Q: The target is a 2Fe-2S ferredoxin from Pseudomonadota: MPTITFITAEGKEHAVTAEIGRSVMEIALEKSIPGVVAECNGSAACATCHCYFDPAFVEAIGPIGEHESDMLDFTASPRRPESRLSCQIRVADALHGMTVRIPAVQ

The starting nanobody, numbered sequentially, is: QVQLVESGGGLVQAGGSLRLSCAASRSISIFDLIGWYRQAPGKQRELVADIDDDGDTFYADSVKGRFTIARDNAKNTAYLQMNSLKPEDTAVYYCNAVSYGERPKALWGQGTQVTVSS

Predicted complex (target, then binder):
Amino acid sequence: MPTITFITAEGKEHAVTAEIGRSVMEIALEKSIPGVVAECNGSAACATCHCYFDPAFVEAIGPIGEHESDMLDFTASPRRPESRLSCQIRVADALHGMTVRIPAVQ
Amino acid sequence: QVQLVESGGGLVQAGGSLRLSCAASRSISIFDLIGWYRQAPGKQRELVADIDDDGDTFYADSVKGRFTIARDNAKNTAYLQMNSLKPEDTAVYYCNAVSYGERPKALWGQGTQVTVSS
Repeated sequence: MPTITFITAEGKEHAVTAEIGRSVMEIALEKSIPGVVAECNGSAACATCHCYFDPAFVEAIGPIGEHESDMLDFTASPRRPESRLSCQIRVADALHGMTVRIPAVQ
Repeated sequence: QVQLVESGGGLVQAGGSLRLSCAASRSISIFDLIGWYRQAPGKQRELVADIDDDGDTFYADSVKGRFTIARDNAKNTAYLQMNSLKPEDTAVYYCNAVSYGERPKALWGQGTQVTVSS
């Protein structure tokens, strides 16, 4: 199973093994990673699962859809090029070693 | 078509400084992010710092206050100023350039060795 490392806003690292096919948000909630909120349960109808994804994995993550991009304009933390909604990123072998930075606020 | 070439690595004593350069063969203004990663033997590659096209920066906690990233679009070059170096900073440092959009792309340099002796 791929390893994903969550980095909290305080800088603490949480390396976890992640089941392929689960969303990054689901893994974070299952592992009780601080700072991940999912008020709309992964429907992409809100921006509370916003995270900063390691730019090195941009090709494996793939392009952002228009609806997700629209929602990222409303995140509580600043949008950056590497911003994605974690509910929209599915665990795959190609994401092994990826770090995911959790914003200070959701 | 675009190539990234790192330079400026080498051997330095703890407490010393180095400045890494990442020269692009074409304009770096087409990239949304330019950054530096490092990989020490037996460890995973880690993001050290990056800078977006607005000049907004990110630094890993292990280097905050010691390293500074900058980009010079006129020279198609990004820089990493590394001060107060520690033996733990010993690694191969890689430049990375990323564009997002419909066809996301990541480009990598070949790396430059930084060795910090105690």

A: Every structure and every verdict on binding here is a prediction from a modelled interface, not a measurement.

Q: The first round changes the binder's Asp32 to Val, Phe58 to Ser and Pro104 to Ile. On the target, Asp32 touches Pro81, Phe58 lies against Arg101, and Pro104 meets Val58, Gly62 and Pro63. What happens?

A: The variant is predicted to bind far worse. It has no reliable pose, so contacts cannot show which edit is responsible. The starting design stays.

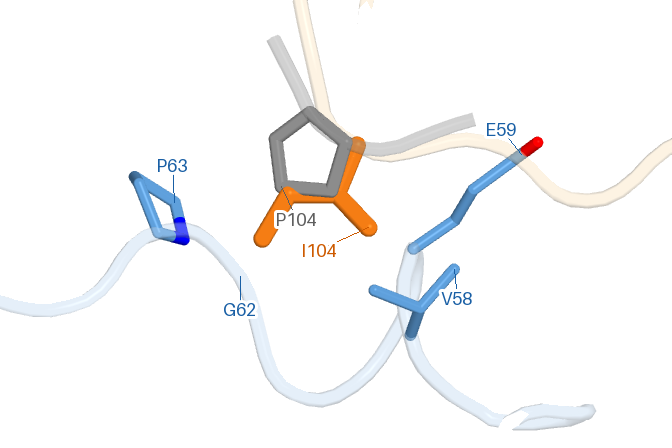
Pro104 to Ile, overlaid on the earlier pose near target Val58, Glu59, Gly62 and Pro63, with the old side chain gray, the new one orange and the target blue. These views use one predicted model apiece and draw its polar contacts as dashes; only those that persist from model to model count as bonds in the text.

Q: What about Asp50 to Tyr, Ser99 to His and Lys105 to His? Asp50, in CDR2, forms a salt bridge with target Arg80 but sits near the negative Glu82. In CDR3, Ser99 grazes target Val58, and Lys105 grazes Val58 and Glu59.

A: This is predicted to bind better, and all three edits carry forward. Tyr50 rests against target Pro55 and Glu82 and hydrogen-bonds to Glu82 and Arg101. His105 meets target Glu59, His99 has no lasting contact, and binder Gln44 gains a hydrogen bond to target His96. Replacing a repelled charge with a hydrogen-bonding ring plausibly helps, though no edit is isolated.

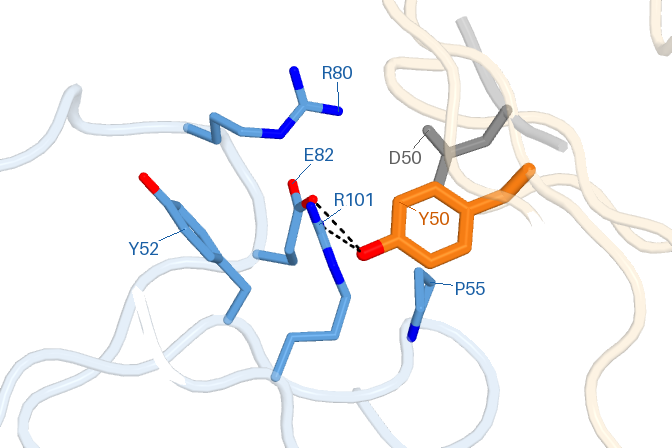
Asp50 to Tyr among target Pro55, Arg80, Glu82 and Arg101.

Q: Next come Phe58 to Tyr, Val98 to Pro and Pro104 to Ile. Phe58 touches target Arg101, Val98 touches Pro55 and Val58, and Pro104 also touches Val58.

A: It is predicted to bind much more weakly, without a dependable pose, and is dropped. Moving a proline within CDR3 might reshape the loop, but that is conjecture.

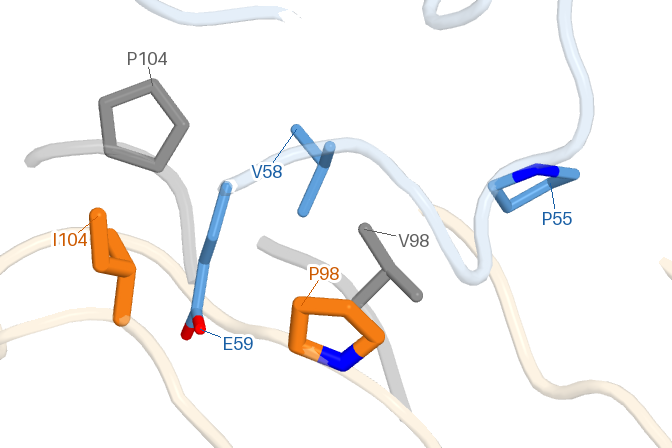
Val98 to Pro and Pro104 to Ile, overlaid on the earlier pose near target Pro55, Val58 and Glu59.

Q: And Leu33 to Met, Tyr50 to Phe and Asp52 to Glu? Leu33, in CDR1, contacts target Pro55 and Glu82, Tyr50 hydrogen-bonds to Glu82 and Arg101, and Asp52 pairs with Arg80.

A: This variant is predicted to bind worse and is set aside. Phe50 keeps the ring contacts but lacks the hydroxyl for those hydrogen bonds. Met33 reaches only target Pro55, while Glu52 keeps the salt bridge but brings its charge near target Glu82. Each could contribute.

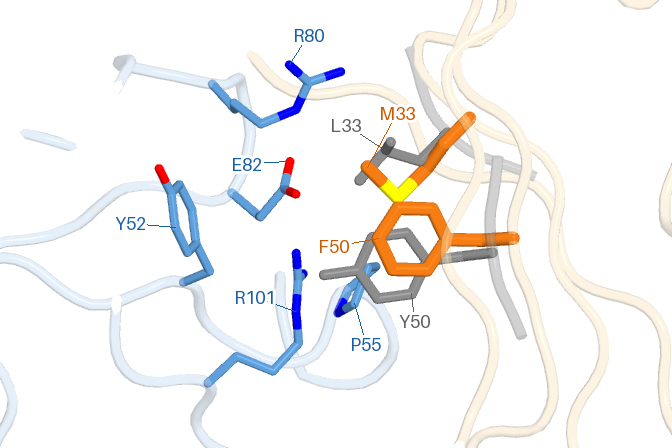
Tyr50 to Phe and Leu33 to Met beside target Pro55, Arg80, Glu82 and Arg101.

Q: How do Asp56 to Asn, Phe58 to Leu and Tyr100 to Trp fare? Asp56 pairs with target Arg80, Phe58 meets Arg101, and Tyr100, in CDR3, lies against Val58, Pro81 and Glu82.

A: They are predicted to bind far worse and are not kept. Trp100 adds contact with target Ile61 and a hydrogen bond to the Pro81 backbone, and Leu58 still meets Arg101. But neutral Asn56 gives up the salt bridge, and binder Gln44 and Tyr50 lose their hydrogen bonds to target His96 and Arg101. Those losses may outweigh the gains.

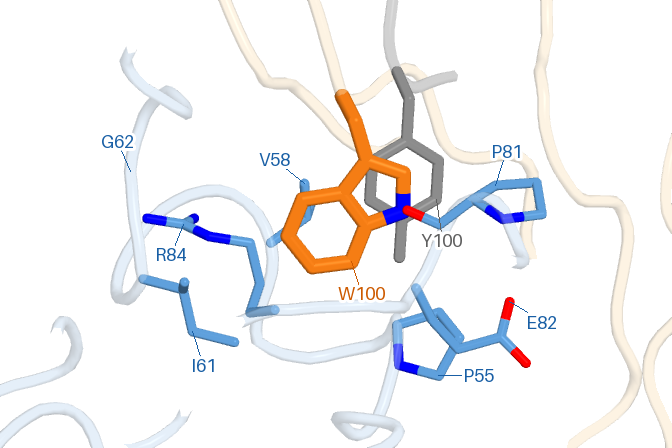
Tyr100 to Trp among target Val58, Ile61, Pro81 and Glu82.

Q: Suppose the edits are Phe58 to Tyr and Tyr100 to Asn, changing the rings against target Arg101 and against Val58, Pro81 and Glu82.

A: The pair is predicted to bind far more weakly, so neither stays. No trustworthy pose emerges. Asparagine may be too small to cover the patch that Tyr100 does, though the edit at 58 could also matter.

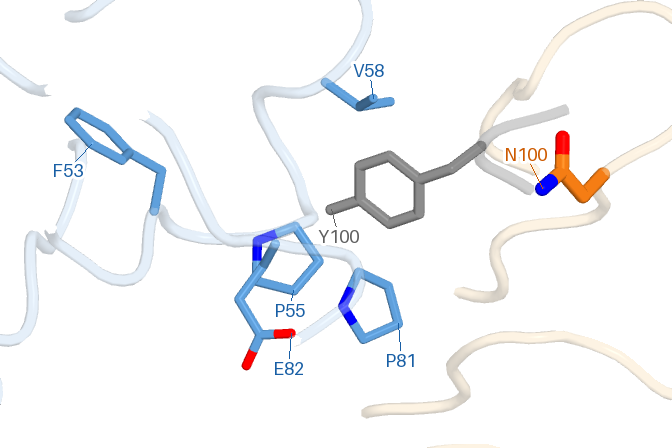
Tyr100 to Asn, overlaid on the earlier pose near target Val58, Pro81 and Glu82.

Q: What follows from Tyr50 to Trp, Asp56 to Glu and Phe58 to Asn? Tyr50 bonds to target Glu82 and Arg101, Asp56 pairs with Arg80, and Phe58 lies along Arg101.

A: The result is predicted to bind much worse and is discarded. Glu56 preserves the salt bridge, but Trp50 makes neither hydrogen bond, Asn58 only brushes target Arg101, and binder Leu33 loses target Glu82. A looser hold around Arg101 and Glu82 is a likely cause.

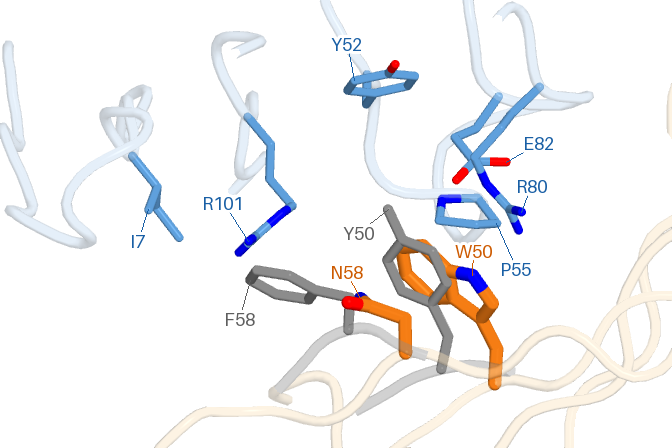
Tyr50 to Trp and Phe58 to Asn near target Ile7, Pro55, Glu82 and Arg101.

Q: This round has Leu33 to Phe, Asp56 to Gly and Asn96 to Lys. Leu33 touches target Pro55 and Glu82, Asp56 pairs with Arg80, and Asn96, in CDR3, skims Ala56.

A: It is predicted to bind far worse and goes no further. The pose is uncertain. Glycine cannot form a salt bridge, and the larger side chains may crowd the area around target Pro55.

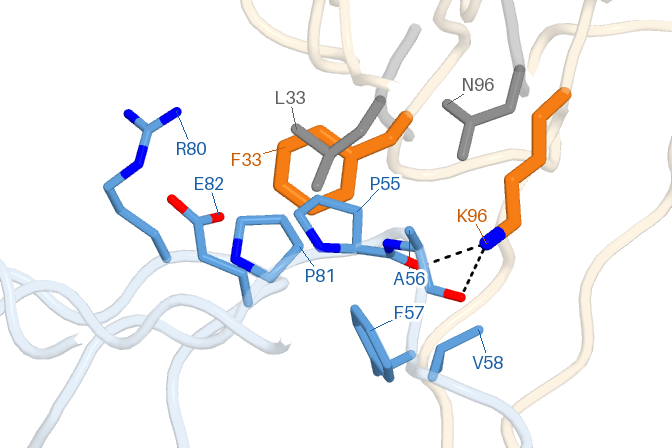
Leu33 to Phe and Asn96 to Lys near target Pro55, Ala56 and Glu82.

Q: What about Phe58 to Glu with Val98 to His? Phe58 contacts target Arg101, and Val98 sits against Pro55 and Val58.

A: Together they are predicted to bind much more weakly and are dropped. With no credible pose, nothing shows Glu58 pairing with target Arg101. Histidine may also fit poorly in valine's small nonpolar spot.

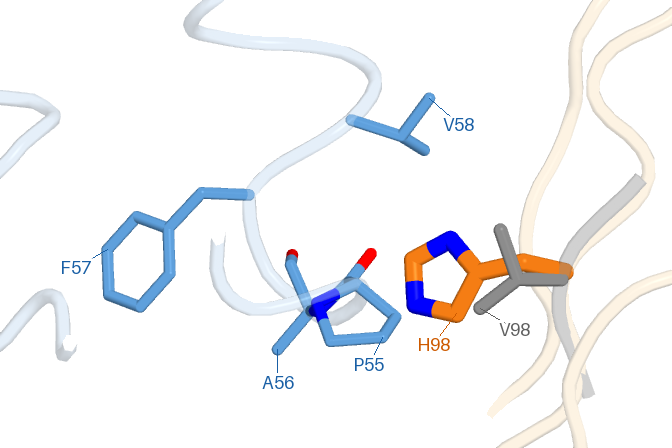
Val98 to His, overlaid on the earlier pose near target Pro55 and Val58.

Q: Now take Asp52 to Tyr, Asn96 to Leu and His105 to Lys. Asp52 pairs with target Arg80, Asn96 skims Ala56, and His105 touches Glu59.

A: This is predicted to bind more tightly and becomes the best design so far. Binder Tyr52 lies across target Arg80, Pro81 and Glu82 and hydrogen-bonds to Glu82 and Arg101, while binder Asp54 takes up a salt bridge with Arg80. Leu96 settles against target Pro55 and Ala56. Lys105 makes only glancing contact, and Leu33 loses target Glu82. The gain probably comes from covering more surface while keeping Arg80 paired.

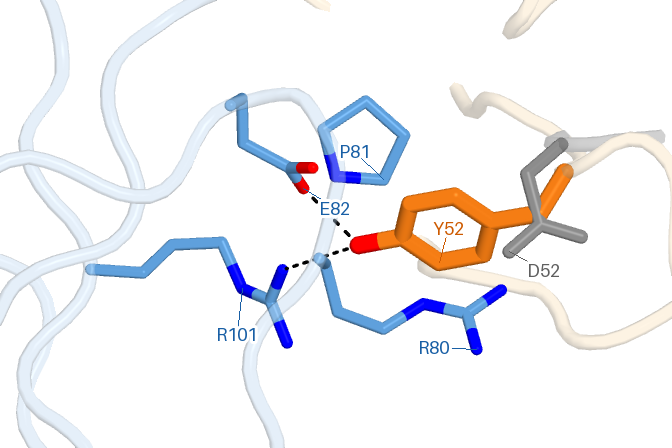
Asp52 to Tyr with target Arg80, Pro81, Glu82 and Arg101.

Q: How about Leu33 to Tyr, Tyr50 to Lys and Pro104 to Phe? Leu33 touches target Pro55, Tyr50 bonds to Glu82 and Arg101, and Pro104 meets Val58 and Pro63.

A: The combination is predicted to bind far worse and is not kept. Lys50 pairs with target Glu82 but sits near the positive Arg101. Tyr33 keeps target Pro55, and Phe104 loses Pro63. Binder Tyr37 and Ala106 also lose hydrogen bonds to target Ala56 and Glu59, suggesting a wider disturbance.

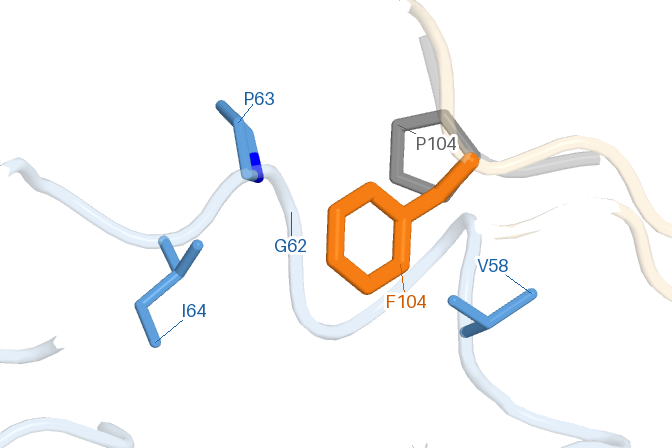
Pro104 to Phe near target Val58, Gly62, Pro63 and Ile64.

Q: Next are Tyr52 to Arg, Tyr100 to Phe and Gly101 to Arg. Tyr52 spans target Arg80 to Glu82 and bonds to Arg101, Tyr100 covers Val58, Pro81 and Glu82, and Gly101 grazes Pro63.

A: This one is predicted to bind much worse and is dropped. Arg52 loses the hydrogen bonds and puts positive charge beside target Arg80, a plausible cause. Arg80's salt bridge shifts from binder Asp54 to Asp56. Phe100 keeps the ring contacts and adds target Pro55, while the binder's new Arg101 finds no stable partner.

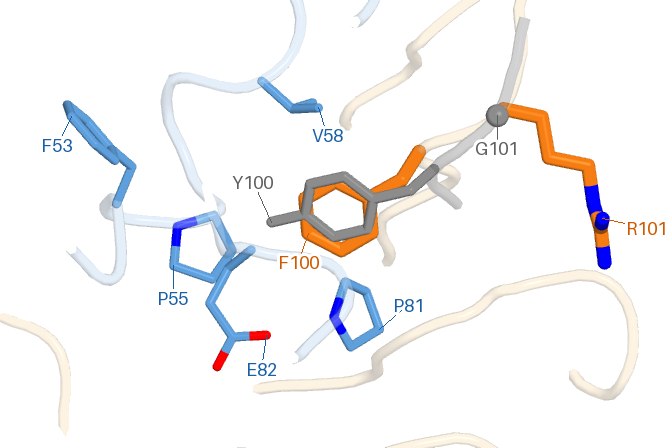
Tyr100 to Phe and Gly101 to Arg, with target Pro55, Val58, Pro81 and Glu82.

Q: And Asp54 to Gln, Phe58 to Asp and Ala106 to Asn? Binder Asp54 pairs with target Arg80, Phe58 touches Arg101, and the Ala106 backbone hydrogen-bonds to Glu59.

A: They are predicted to bind more weakly and do not carry forward. Asp58 forms a salt bridge with target Arg101, and Asn106 keeps the backbone bond while adding one to the target's Ala56 backbone. Gln54, however, lets go of Arg80. The new polar contacts apparently do not repay losing that pairing and the ring at 58.

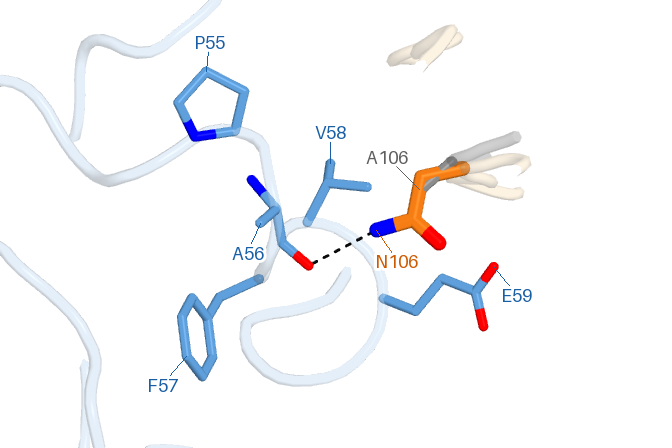
Ala106 to Asn beside target Ala56, Val58 and Glu59.

Q: What of Tyr50 to Asp, Tyr100 to Gln and Glu102 to Met? Tyr50 bonds to target Glu82 and Arg101, Tyr100 covers Val58, Pro81 and Glu82, and Glu102 brushes Pro63.

A: The variant is predicted to bind far more weakly and is set aside. Asp50 trades its hydrogen bonds for a like charge near target Glu82. Gln100 bonds to the target's Pro81 backbone but loses Glu82, and Met102 only skims Pro63 and Ile64. Removing both rings from around Glu82 probably hurts.

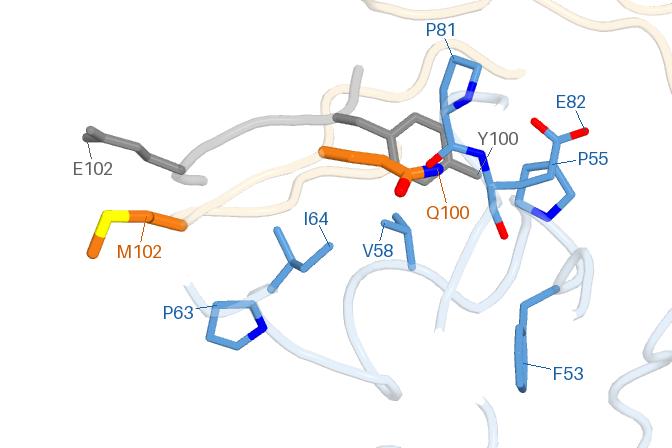
Tyr100 to Gln and Glu102 to Met near target Val58, Pro63, Ile64, Pro81 and Glu82.

Q: Consider Leu33 to Ile and Tyr100 to His. Leu33 touches target Pro55, and Tyr100 covers Val58, Pro81 and Glu82.

A: This pair is predicted to bind better, and both edits join the best design so far. Ile33 reaches target Glu82 as well as Pro55, and His100 keeps tyrosine's partners with a smaller ring. A snugger fit is possible, but such similar contacts explain little.

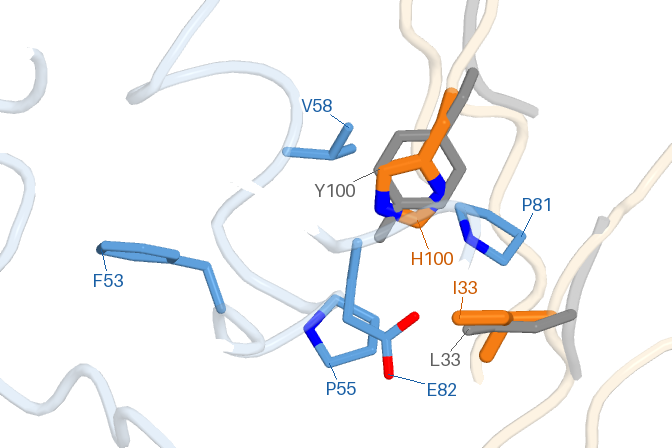
Tyr100 to His and Leu33 to Ile among target Pro55, Val58, Pro81 and Glu82.

Q: What about Ile33 to Val, Tyr52 to Lys and His100 to Ile? All three touch target Glu82. Ile33 also meets Pro55, Tyr52 reaches Arg80, Pro81 and Arg101, and His100 meets Val58 and Pro81.

A: That is predicted to bind far worse, with no reliable pose, and is discarded. Two rings disappear, and lysine, like arginine earlier, may be repelled by target Arg80.

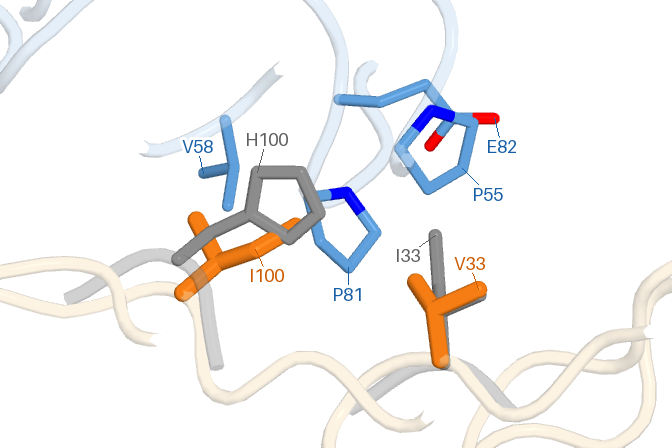
His100 to Ile and Ile33 to Val, overlaid on the earlier pose near target Pro55, Val58, Pro81 and Glu82.

Q: Within CDR1, how do Asp32 to Met and Ile33 to Tyr fare? Asp32 touches target Pro81, and Ile33 touches Pro55 and Glu82.

A: They are predicted to bind much more weakly and are dropped. Both new residues keep those partners, but binder Tyr50 stops resting against target Glu82, and Phe58 loses a contact with target Ile7. The added bulk may displace neighbours.

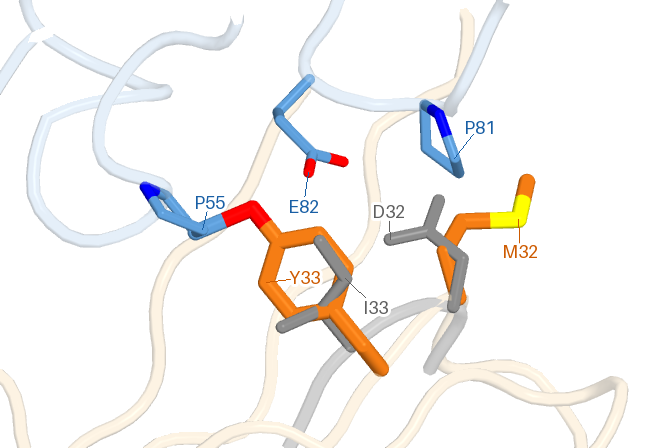
Ile33 to Tyr and Asp32 to Met beside target Pro55, Pro81 and Glu82.

Q: Then Ile33 to Trp, Tyr52 to Glu and Ala106 to Arg? Ile33 meets target Pro55 and Glu82, Tyr52 bonds to Glu82 and Arg101, and the Ala106 backbone bonds to Glu59.

A: This is predicted to bind far worse and is not kept. The pose is unresolved, though tryptophan may be too large at 33, and Glu52 could repel target Glu82.

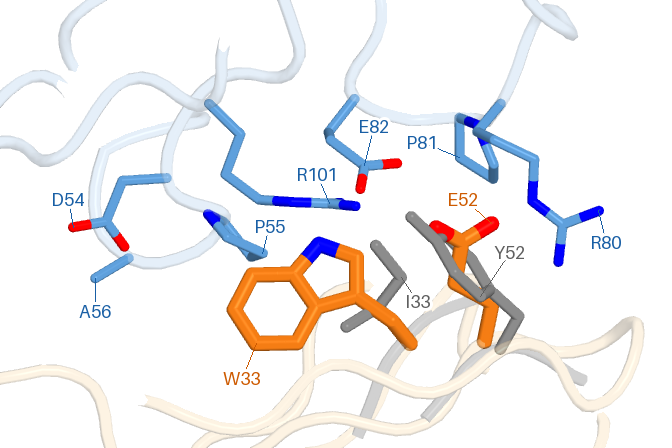
Tyr52 to Glu and Ile33 to Trp, overlaid on the earlier pose near target Pro55, Arg80, Glu82 and Arg101.

Q: And Tyr50 to Asp, Phe58 to Met and His100 to Tyr? Tyr50 bonds to target Glu82 and Arg101, Phe58 contacts Ile7 and Arg101, and His100 covers Val58, Pro81 and Glu82.

A: These are predicted to bind worse and are dropped. Tyr100 keeps histidine's partners, but Asp50 merely brushes target Pro55, and Met58 loses Ile7. Binder Ile33, Tyr37 and Gln44 also lose interactions. The missing rings at 50 and 58 seem the likeliest cause.

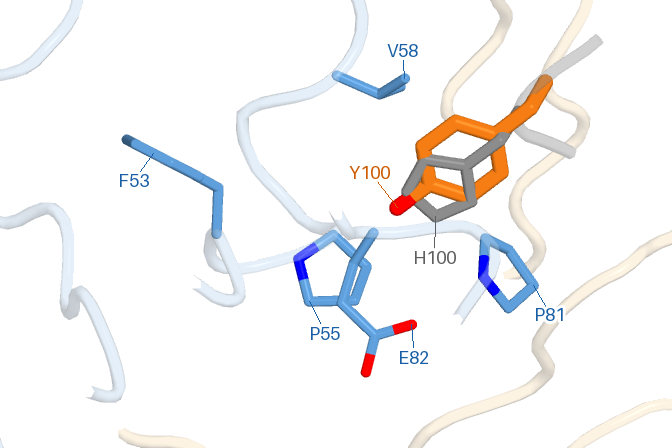
His100 to Tyr with target Pro55, Val58, Pro81 and Glu82.

Q: Which design is best overall?

A: The one carrying Leu33 to Ile, Asp50 to Tyr, Asp52 to Tyr, Asn96 to Leu, Ser99 to His and Tyr100 to His. It is predicted to bind far better than the start, with a confidently modelled interface.

Its sequence is: QVQLVESGGGLVQAGGSLRLSCAASRSISIFDIIGWYRQAPGKQRELVAYIYDDGDTFYADSVKGRFTIARDNAKNTAYLQMNSLKPEDTAVYYCLAVHHGERPKALWGQGTQVTVSS

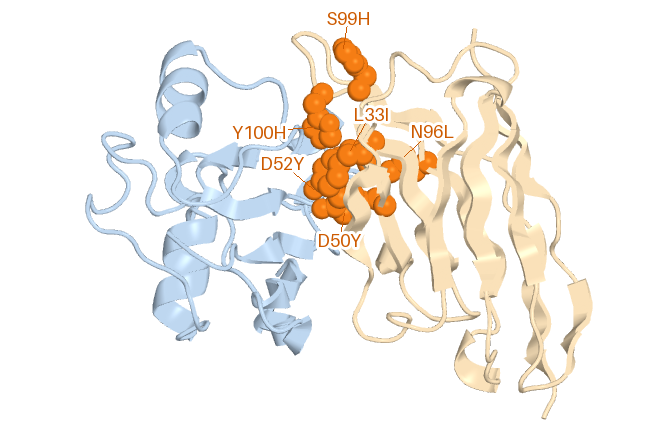
The whole final complex, with the target pale blue, the binder pale orange and side chains that differ from the start as orange spheres.

Q: What does this target want from a binder?

A: Around the mixed charges of target Arg80, Glu82 and Arg101, the predictions favor tyrosines at binder positions 50 and 52, whose rings cover the surface while their hydroxyls can bond to either charge. They also favor a nearby acid, here binder Asp54, paired with Arg80, and Phe58 against target Ile7 and Arg101.

For the target's nonpolar Pro55, Ala56 and Val58, they favor modest aliphatic side chains: binder Ile33, Leu96 and Val98. A compact ring, His100, spans target Val58, Pro81 and Glu82, and Pro104 meets Gly62 and Pro63. Binder Tyr37 hydrogen-bonds to target Asp54 and Ala56, Trp108 rests on Ala56, and the Ala106 backbone bonds to Glu59.

The predictions disfavor charges at binder positions 50 and 52, aromatic bulk at 33, losing the ring at 100, and replacing Phe58, Val98 or Pro104. Because edits always came in groups, each of these preferences is an inference.